A glutamate on a short strand stands out in this site, a negative charge beside helical surfaces rich in alanine and valine. It belongs to the target, a LexA family protein from an unclassified Streptomyces, of which the sequence may cover just one domain.

Target: MGCVIRLTARRLQILETITAHVAAHGVGPSIRELGGAVGLTSSSSVAHQLTQLERGGCLVRTGRAWSTAELTATAVRRLAASR

Starting minibinder, 94 residues: SEEFERQVRRFIRELREDAGDVPDEREMQSLIYLILVRGLQRASRRARRDGDEEARRLVRAIRRSLRELERSRDFPEFLRIILRKLRELLEEAS

Backbone model:
Amino acid sequence: MGCVIRLTARRLQILETITAHVAAHGVGPSIRELGGAVGLTSSSSVAHQLTQLERGGCLVRTGRAWSTAELTATAVRRLAASR
Amino acid sequence: SEEFERQVRRFIRELREDAGDVPDEREMQSLIYLILVRGLQRASRRARRDGDEEARRLVRAIRRSLRELERSRDFPEFLRIILRKLRELLEEAS
């Protein structure tokens, strides 16, 4: 199931924020940390975007928390292409 | 270093299965950065396990490489070698 979802500016910003947080801390950000960094005022808006990225094949979680999300190989390639 | 190279080779194989176009040099540099970050996340998860000294050494090595990349335009020499091999492998696929 190759999902080639549209990577809007907001979705790219989320992927970049996850990447930056992992680079700094070794783990992904919590929903609260991510919302603060991308300027979303609602945790449900952040959770929705993360769910769409996961369903789209751009993120995969190794645990239950969103801080365990890892970019998939396809997401890495698409993010690299946008930079 | 052998562990890193295996991780990169596996990642490249996954990219070739999903990707259509060969990345240019700028995109390849970004790929190396992102591969290192992904490796850091995985090594960090392993390092929280008891007695995994290899994972701890890998975390330190990756953090050093990321710091060098973030502070400098020049890649460390081993990353240049990996970037060159990545480009060759991806050009073979096109």

The binder lays its second helix across the site, reaching that glutamate, target Glu70, while its first helix adds contacts around target Arg77. All structures and binding effects here are computed from models, not measured. Each variant mutates the template, the best binder so far.

## Variant 1

Leu31→Val and Arg38→Tyr both alter helix 2. The leucine rests on target Val76, Arg77 and Ala80, and the arginine hydrogen-bonds to the backbone of target Leu71. Predicted binding is greatly reduced. No reliable complex emerges, so the contacts cannot say why.

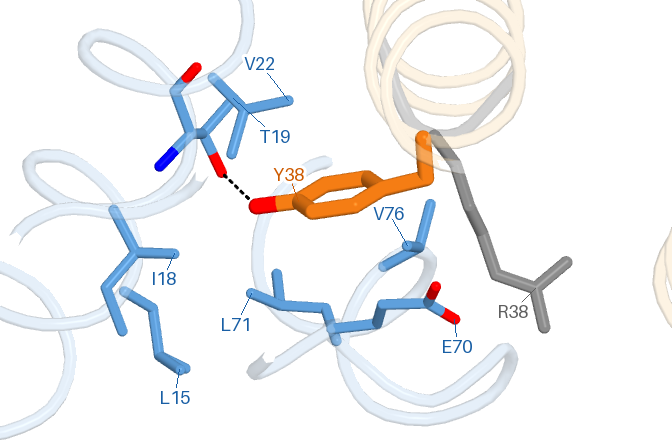
Arg38→Tyr near target Thr19, Leu71 and Val76, with the old side chain gray, the new one orange and target residues blue. Here and below, any dashes link polar atoms that lie close in one sampled model; the description keeps to bonds found in a majority of the models.

## Variant 2

Ser30→Lys replaces a serine touching target Ala80, and Leu34→Met a leucine nestled among target Thr19, Val76, Leu79 and Ala80. Predicted binding is essentially unchanged, and the template stays. Lys30 adds a hydrogen bond to the backbone of target Leu79, while Met34 loses target Thr19 and Ala80. Gain and loss may cancel.

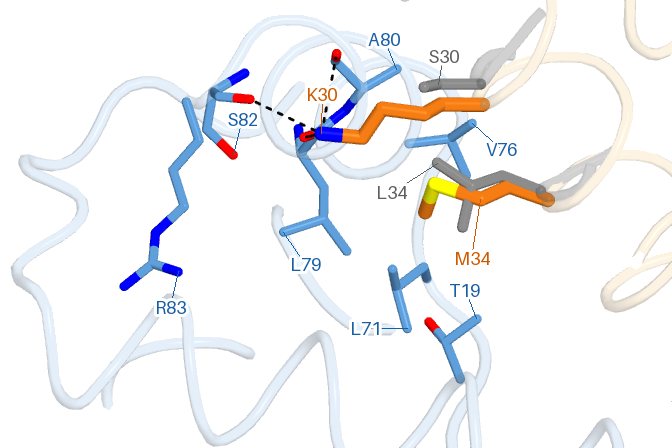
Ser30→Lys and Leu34→Met beside target Val76, Leu79 and Ala80.

## Variant 3

Arg38→Tyr, at the link to target Leu71, is paired with Ile81→Arg, at a helix 4 position with no lasting target contact. The variant is predicted to bind much more weakly. Tyr38 hydrogen-bonds to target Thr19 instead. Losing the backbone link may be costly, though a charge replacing isoleucine could also disturb the binder's fold.

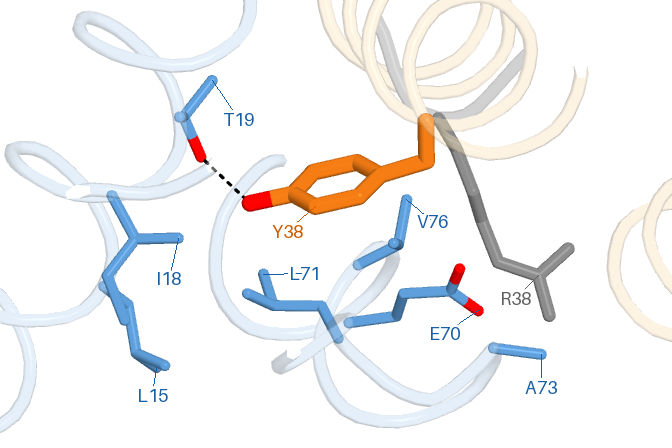
Arg38→Tyr among target Thr19, Glu70 and Leu71.

## Variant 4

Leu34→Met and Arg38→Tyr change neighboring helical turns, one facing target Val76 and Leu79, the other bonded to target Leu71. Predicted binding is sharply reduced. The model finds no dependable arrangement, leaving each mutation's share unknown.

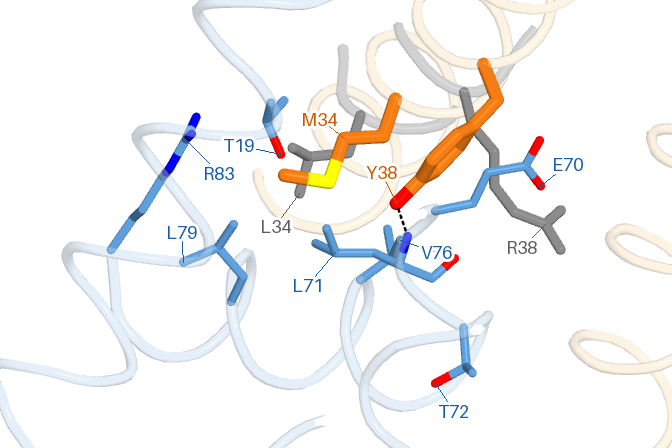
Leu34→Met and Arg38→Tyr near target Leu71, Val76 and Leu79.

## Variant 5

Arg45→Leu replaces a residue that touches target Thr62 and forms a salt bridge with target Glu70. Arg63→Lys, in helix 3, replaces one that grazes target Ala24 and its neighbors. A large reduction in predicted binding follows. Neither new residue holds a contact, and binder Gln41 stops touching target Glu70. The missing salt bridge is a plausible cause, since leucine cannot pair with a carboxylate.

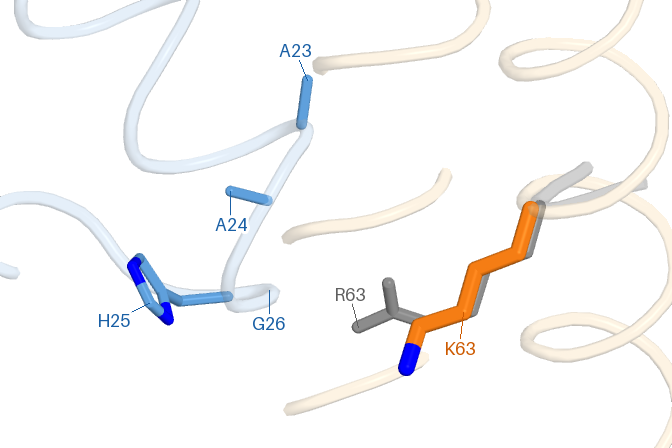
Arg63→Lys beside target Ala23 through Gly26.

## Variant 6

Ser30→Lys, next to target Ala80, comes with Glu91→Arg, which lies off the interface in helix 4. Predicted binding is improved, and both mutations enter the template. Lys30 still touches target Ala80 and reaches the backbone of target Leu79, while Arg91 makes no stable contact. Lysine's length and hydrogen-bond donor probably suit this helix end, where carbonyls tend to be exposed, but an indirect contribution from Arg91 remains possible.

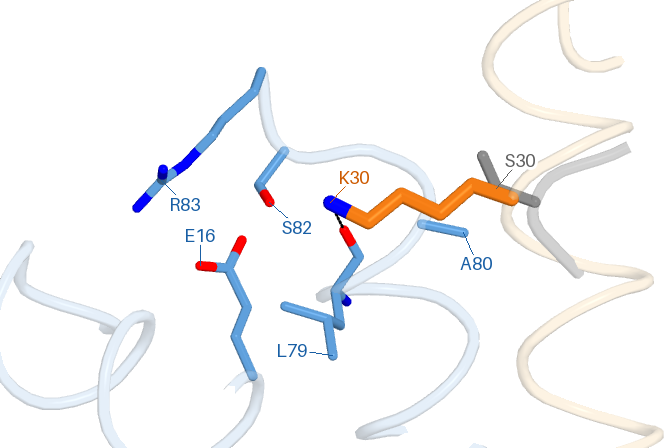
Ser30→Lys near target Leu79, Ala80 and Ser82.

## Variant 7

Leu31→Val and Leu34→Met replace two leucines that share target Val76 and Ala80. This design is predicted to bind more weakly than the new template. Val31 only brushes target Ala80, Met34 misses target Thr19, and binder Lys30 and Arg38 lose their bonds to the target backbone. Valine seems too short, and the helix may sit differently.

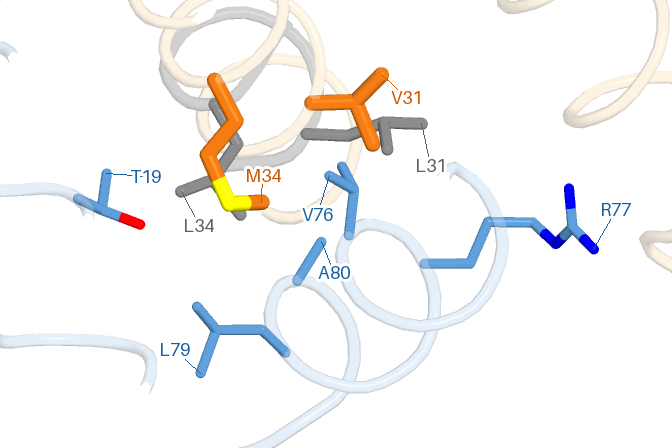
Leu31→Val and Leu34→Met facing target Val76, Arg77 and Ala80.

## Variant 8

Tyr33→Leu changes a residue that skims target Thr19 and Ala23, and Val37→Phe one that sits against both and target Val22. Predicted binding is greatly reduced, with no trustworthy placement of the binder. A phenyl ring may be too bulky where valine fits, though the mutations are not tested separately.

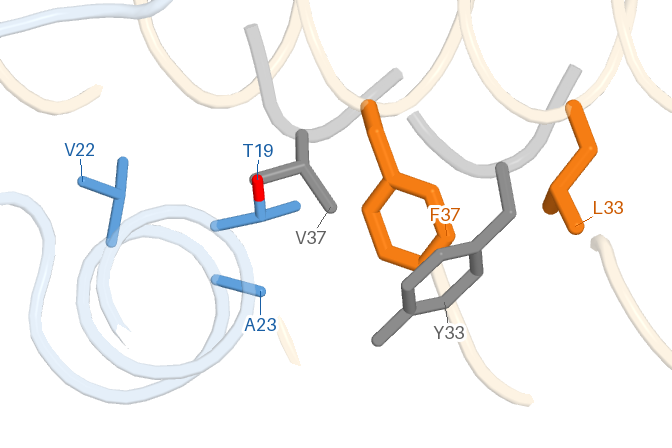
Tyr33→Leu and Val37→Phe by target Thr19, Val22 and Ala23.

## Variant 9

Val37→Met is combined with Gln41→Val. Both original residues touch target Val22, and the glutamine also meets target Glu70 and hydrogen-bonds to the backbone of target Ala69. The pair is predicted to weaken binding severely. The complex is uncertain, but methionine may crowd its site, and valine's side chain cannot make glutamine's hydrogen bond.

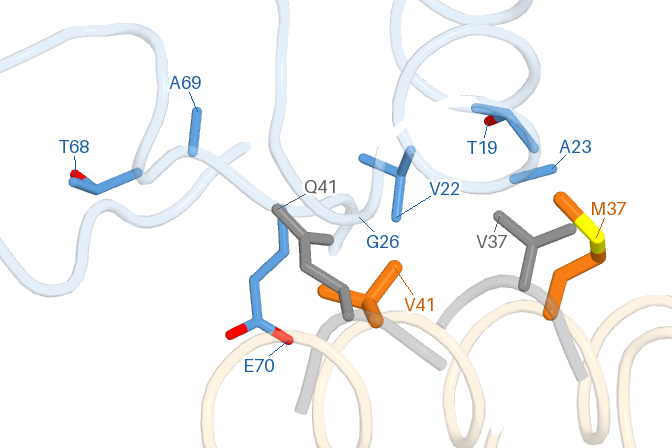
Val37→Met and Gln41→Val near target Val22, Ala69 and Glu70.

## Variant 10

Ser44→Ala alters a contact with target Gly26. Arg63→Asp replaces an arginine that, in this template, hydrogen-bonds to the backbone of target Ala24. Predicted binding is strongly reduced, and the model settles on no clear complex. One possible reason is that aspartate, short and negative, cannot donate a hydrogen bond to a carbonyl.

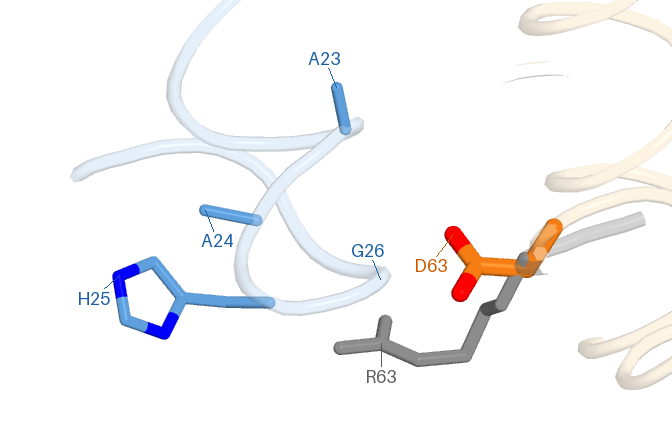
Arg63→Asp, laid onto the template's pose, near target Ala24 and His25.

## Variant 11

Leu34→Lys changes the leucine against target Val76 and Leu79, while Arg45→Ala changes a partner of target Glu70. The result is predicted to bind far more weakly. Without a reliable structure, chemistry suggests two costs: a charge on a nonpolar patch and a lost salt bridge.

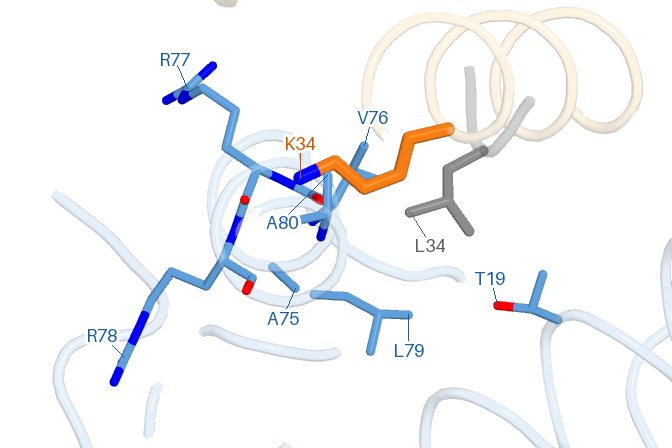
Leu34→Lys, laid onto the template's pose, near target Val76 and Leu79.

## Variant 12

Leu34→Tyr revisits the patch around target Val76, and Arg63→Leu the backbone bond to target Ala24. Predicted binding is reduced by a wide margin. Tyr34 loses target Val76, Leu63 merely rests on target Ala23, and binder Lys30 loses its backbone bond. These losses apparently outweigh a new salt bridge from binder Asp18 to target Arg77.

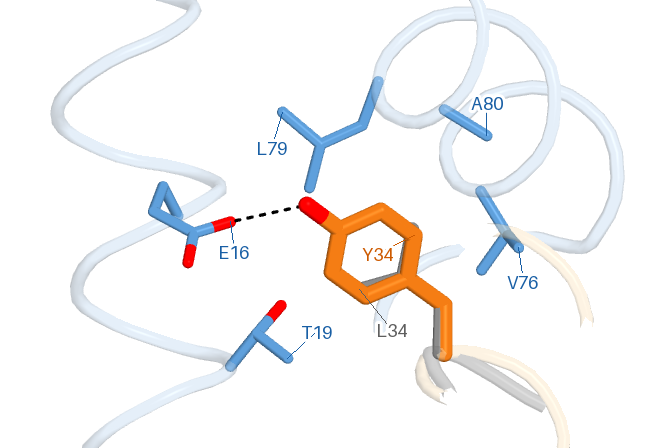
Leu34→Tyr among target Thr19, Val76, Leu79 and Ala80.

## Variant 13

Lys30→Leu and Arg63→Lys replace residues bonded to the backbone of target Leu79 and Ala24, respectively. Much weaker binding is predicted. Leu30 lies against target Ala80 and Arg83, but both hydrogen bonds vanish. Added packing seems a poor exchange for them, and lysine does not reproduce the contact of Arg63 despite sharing its charge.

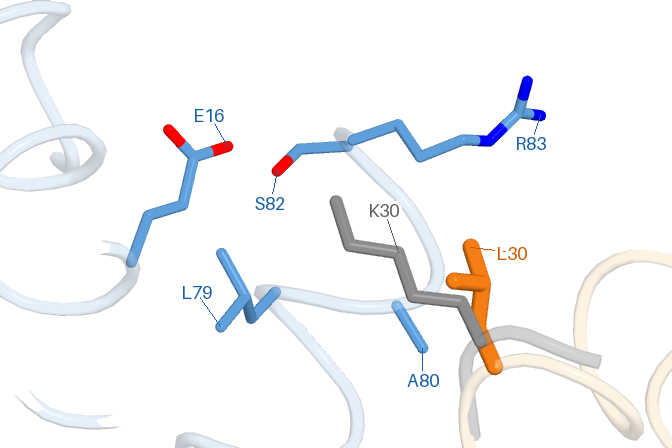
Lys30→Leu beside target Leu79, Ala80 and Arg83.

## Variant 14

Arg38→Gln changes the backbone partner of target Leu71, and Arg48→Met a residue that scarcely reaches target Val27. Predicted binding is about the same, so neither is kept. Gln38 preserves the hydrogen bond and touches target Val76, while Met48 has no persistent contact. At position 38, the bond appears to matter more than the charge.

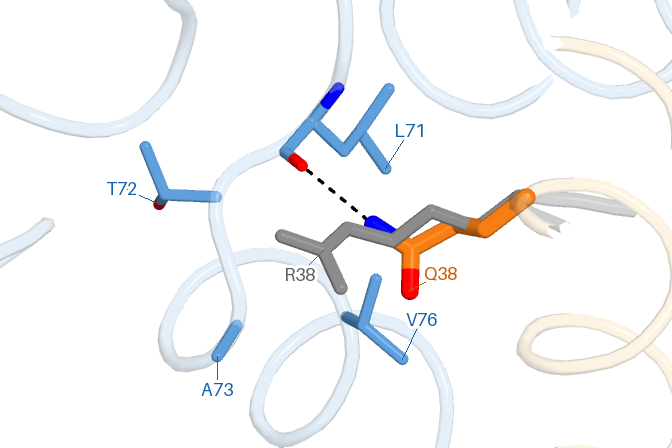
Arg38→Gln near target Leu71 and Val76.

## Variant 15

Leu31→Tyr and Leu34→Phe put rings in place of the leucines covering target Val76 and Ala80. Predicted binding is reduced. Both rings keep the leucines' partners, and binder Tyr33 gains target Thr19, so the contacts do not explain the decline.

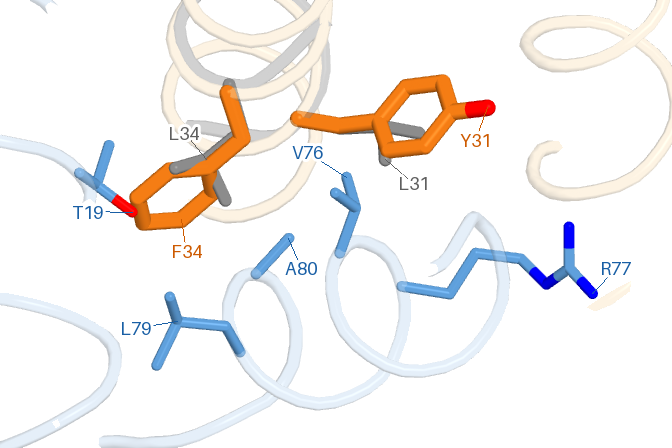
Leu31→Tyr and Leu34→Phe facing target Thr19, Val76 and Ala80.

## Variant 16

Lys30→Val replaces the donor to target Leu79, and Arg45→Tyr a residue bridging to target Glu70. The variant is predicted to bind much more weakly. Val30 retains only target Ala80, Tyr45 holds no contact, and binder Leu34 and Val37 each lose some packing. Removing polar links at both ends may loosen the helix between them.

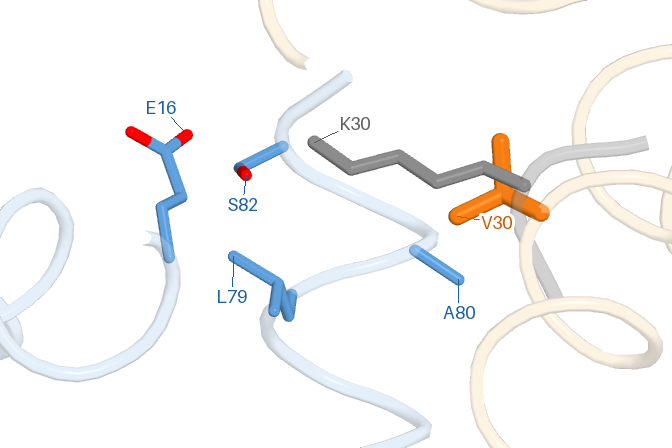
Lys30→Val near target Leu79 and Ala80.

## Variant 17

Glu27→Leu replaces a glutamate lying on target Ala80 and Ala81, and Leu40→Tyr a leucine touching target Ala23. This design is predicted to bind more tightly and becomes the template. Leu27 keeps both alanines, while Tyr40 spreads across target Val22, Ala23 and Gly26. Binder Phe11 and Glu14 now engage target Arg77, the latter through a salt bridge, although binder Leu31 loses target Val76. A nonpolar partner for the alanines and broader coverage by the ring could both help.

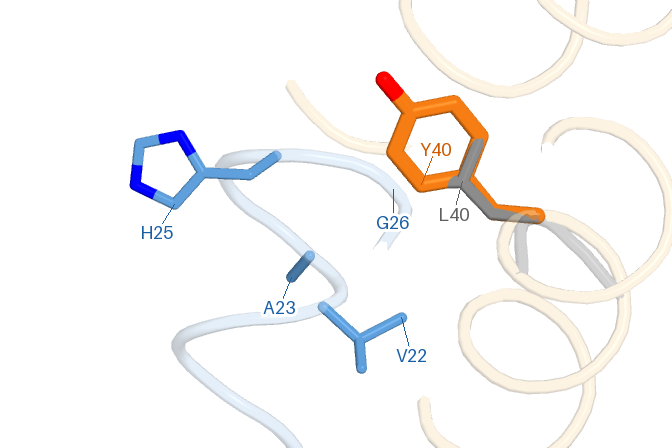
Leu40→Tyr beside target Val22, Ala23 and Gly26.

## Variant 18

Leu34→Met and Arg38→Tyr return on the new template, where the leucine still covers the target Val76 patch and the arginine bonds to target Leu71. Predicted binding is reduced. Met34 keeps the leucine's partners. Tyr38 packs widely and bonds to target Thr19, but the backbone link is gone, and binder Val37 and Tyr40 lose some packing. Together with the Gln38 result, this suggests that extra packing cannot replace that link.

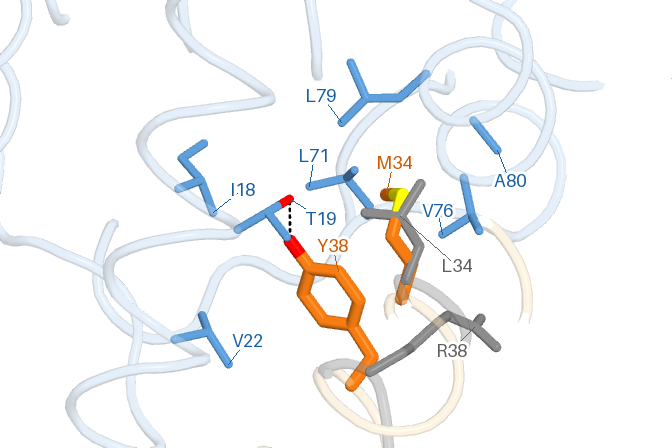
Leu34→Met and Arg38→Tyr among target Thr19, Leu71 and Val76.

## Variant 19

Glu14→Asp shortens the helix 1 residue bridging to target Arg77, and Arg26→Tyr removes a positive charge close to target Arg83. Predicted binding is greatly reduced. Asp14 touches target Arg77 without forming the salt bridge, and Tyr26 only grazes target Ser82. Aspartate probably lacks the reach, though the tyrosine may share responsibility.

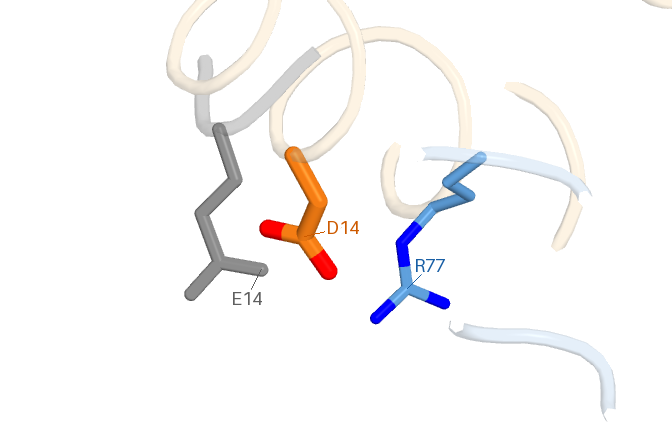
Glu14→Asp beside target Arg77.

## What the target wants

The best design overall is variant 17, which carries Glu27→Leu, Ser30→Lys, Leu40→Tyr and Glu91→Arg and is predicted to bind more tightly than the start.

Final design: SEEFERQVRRFIRELREDAGDVPDERLMQKLIYLILVRGYQRASRRARRDGDEEARRLVRAIRRSLRELERSRDFPEFLRIILRKLRELLREAS

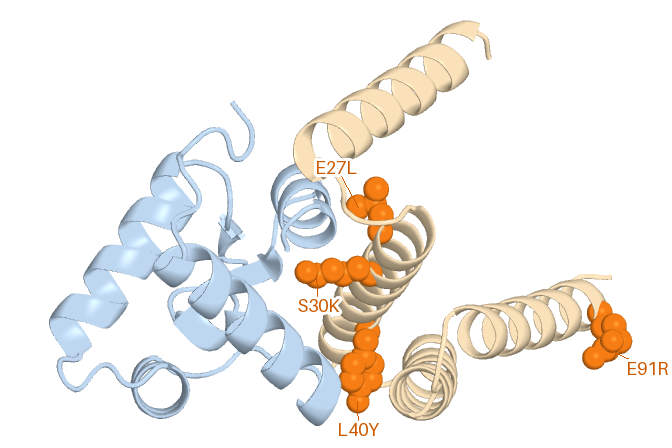
The final complex, with the target pale blue, the binder pale orange and side chains that differ from the start as orange spheres.

Because mutations come in pairs, preferences at single positions are inferences. The predictions favor a nonpolar stripe along binder helix 2: leucines at 27, 31 and 34 against the target helix bearing Val76 and Ala80, a compact valine at 37, and a tyrosine at 40 over target Val22, Ala23 and Gly26.

Around that stripe, they favor side chains that hydrogen-bond to the target backbone: Lys30, arginine or glutamine at 38, and Gln41. Long charged residues complete the interface, with binder Arg42 and Arg45 meeting target Glu70, and binder Glu14, assisted by the shorter Asp18, meeting target Arg77.

The predictions disfavor designs with rings at binder positions 31, 34, 37 or 38, a charge at 34, shorter side chains at 14 or 31, or replacements for Arg45 or Arg63. On this target, extra packing is not expected to make up for a lost backbone hydrogen bond.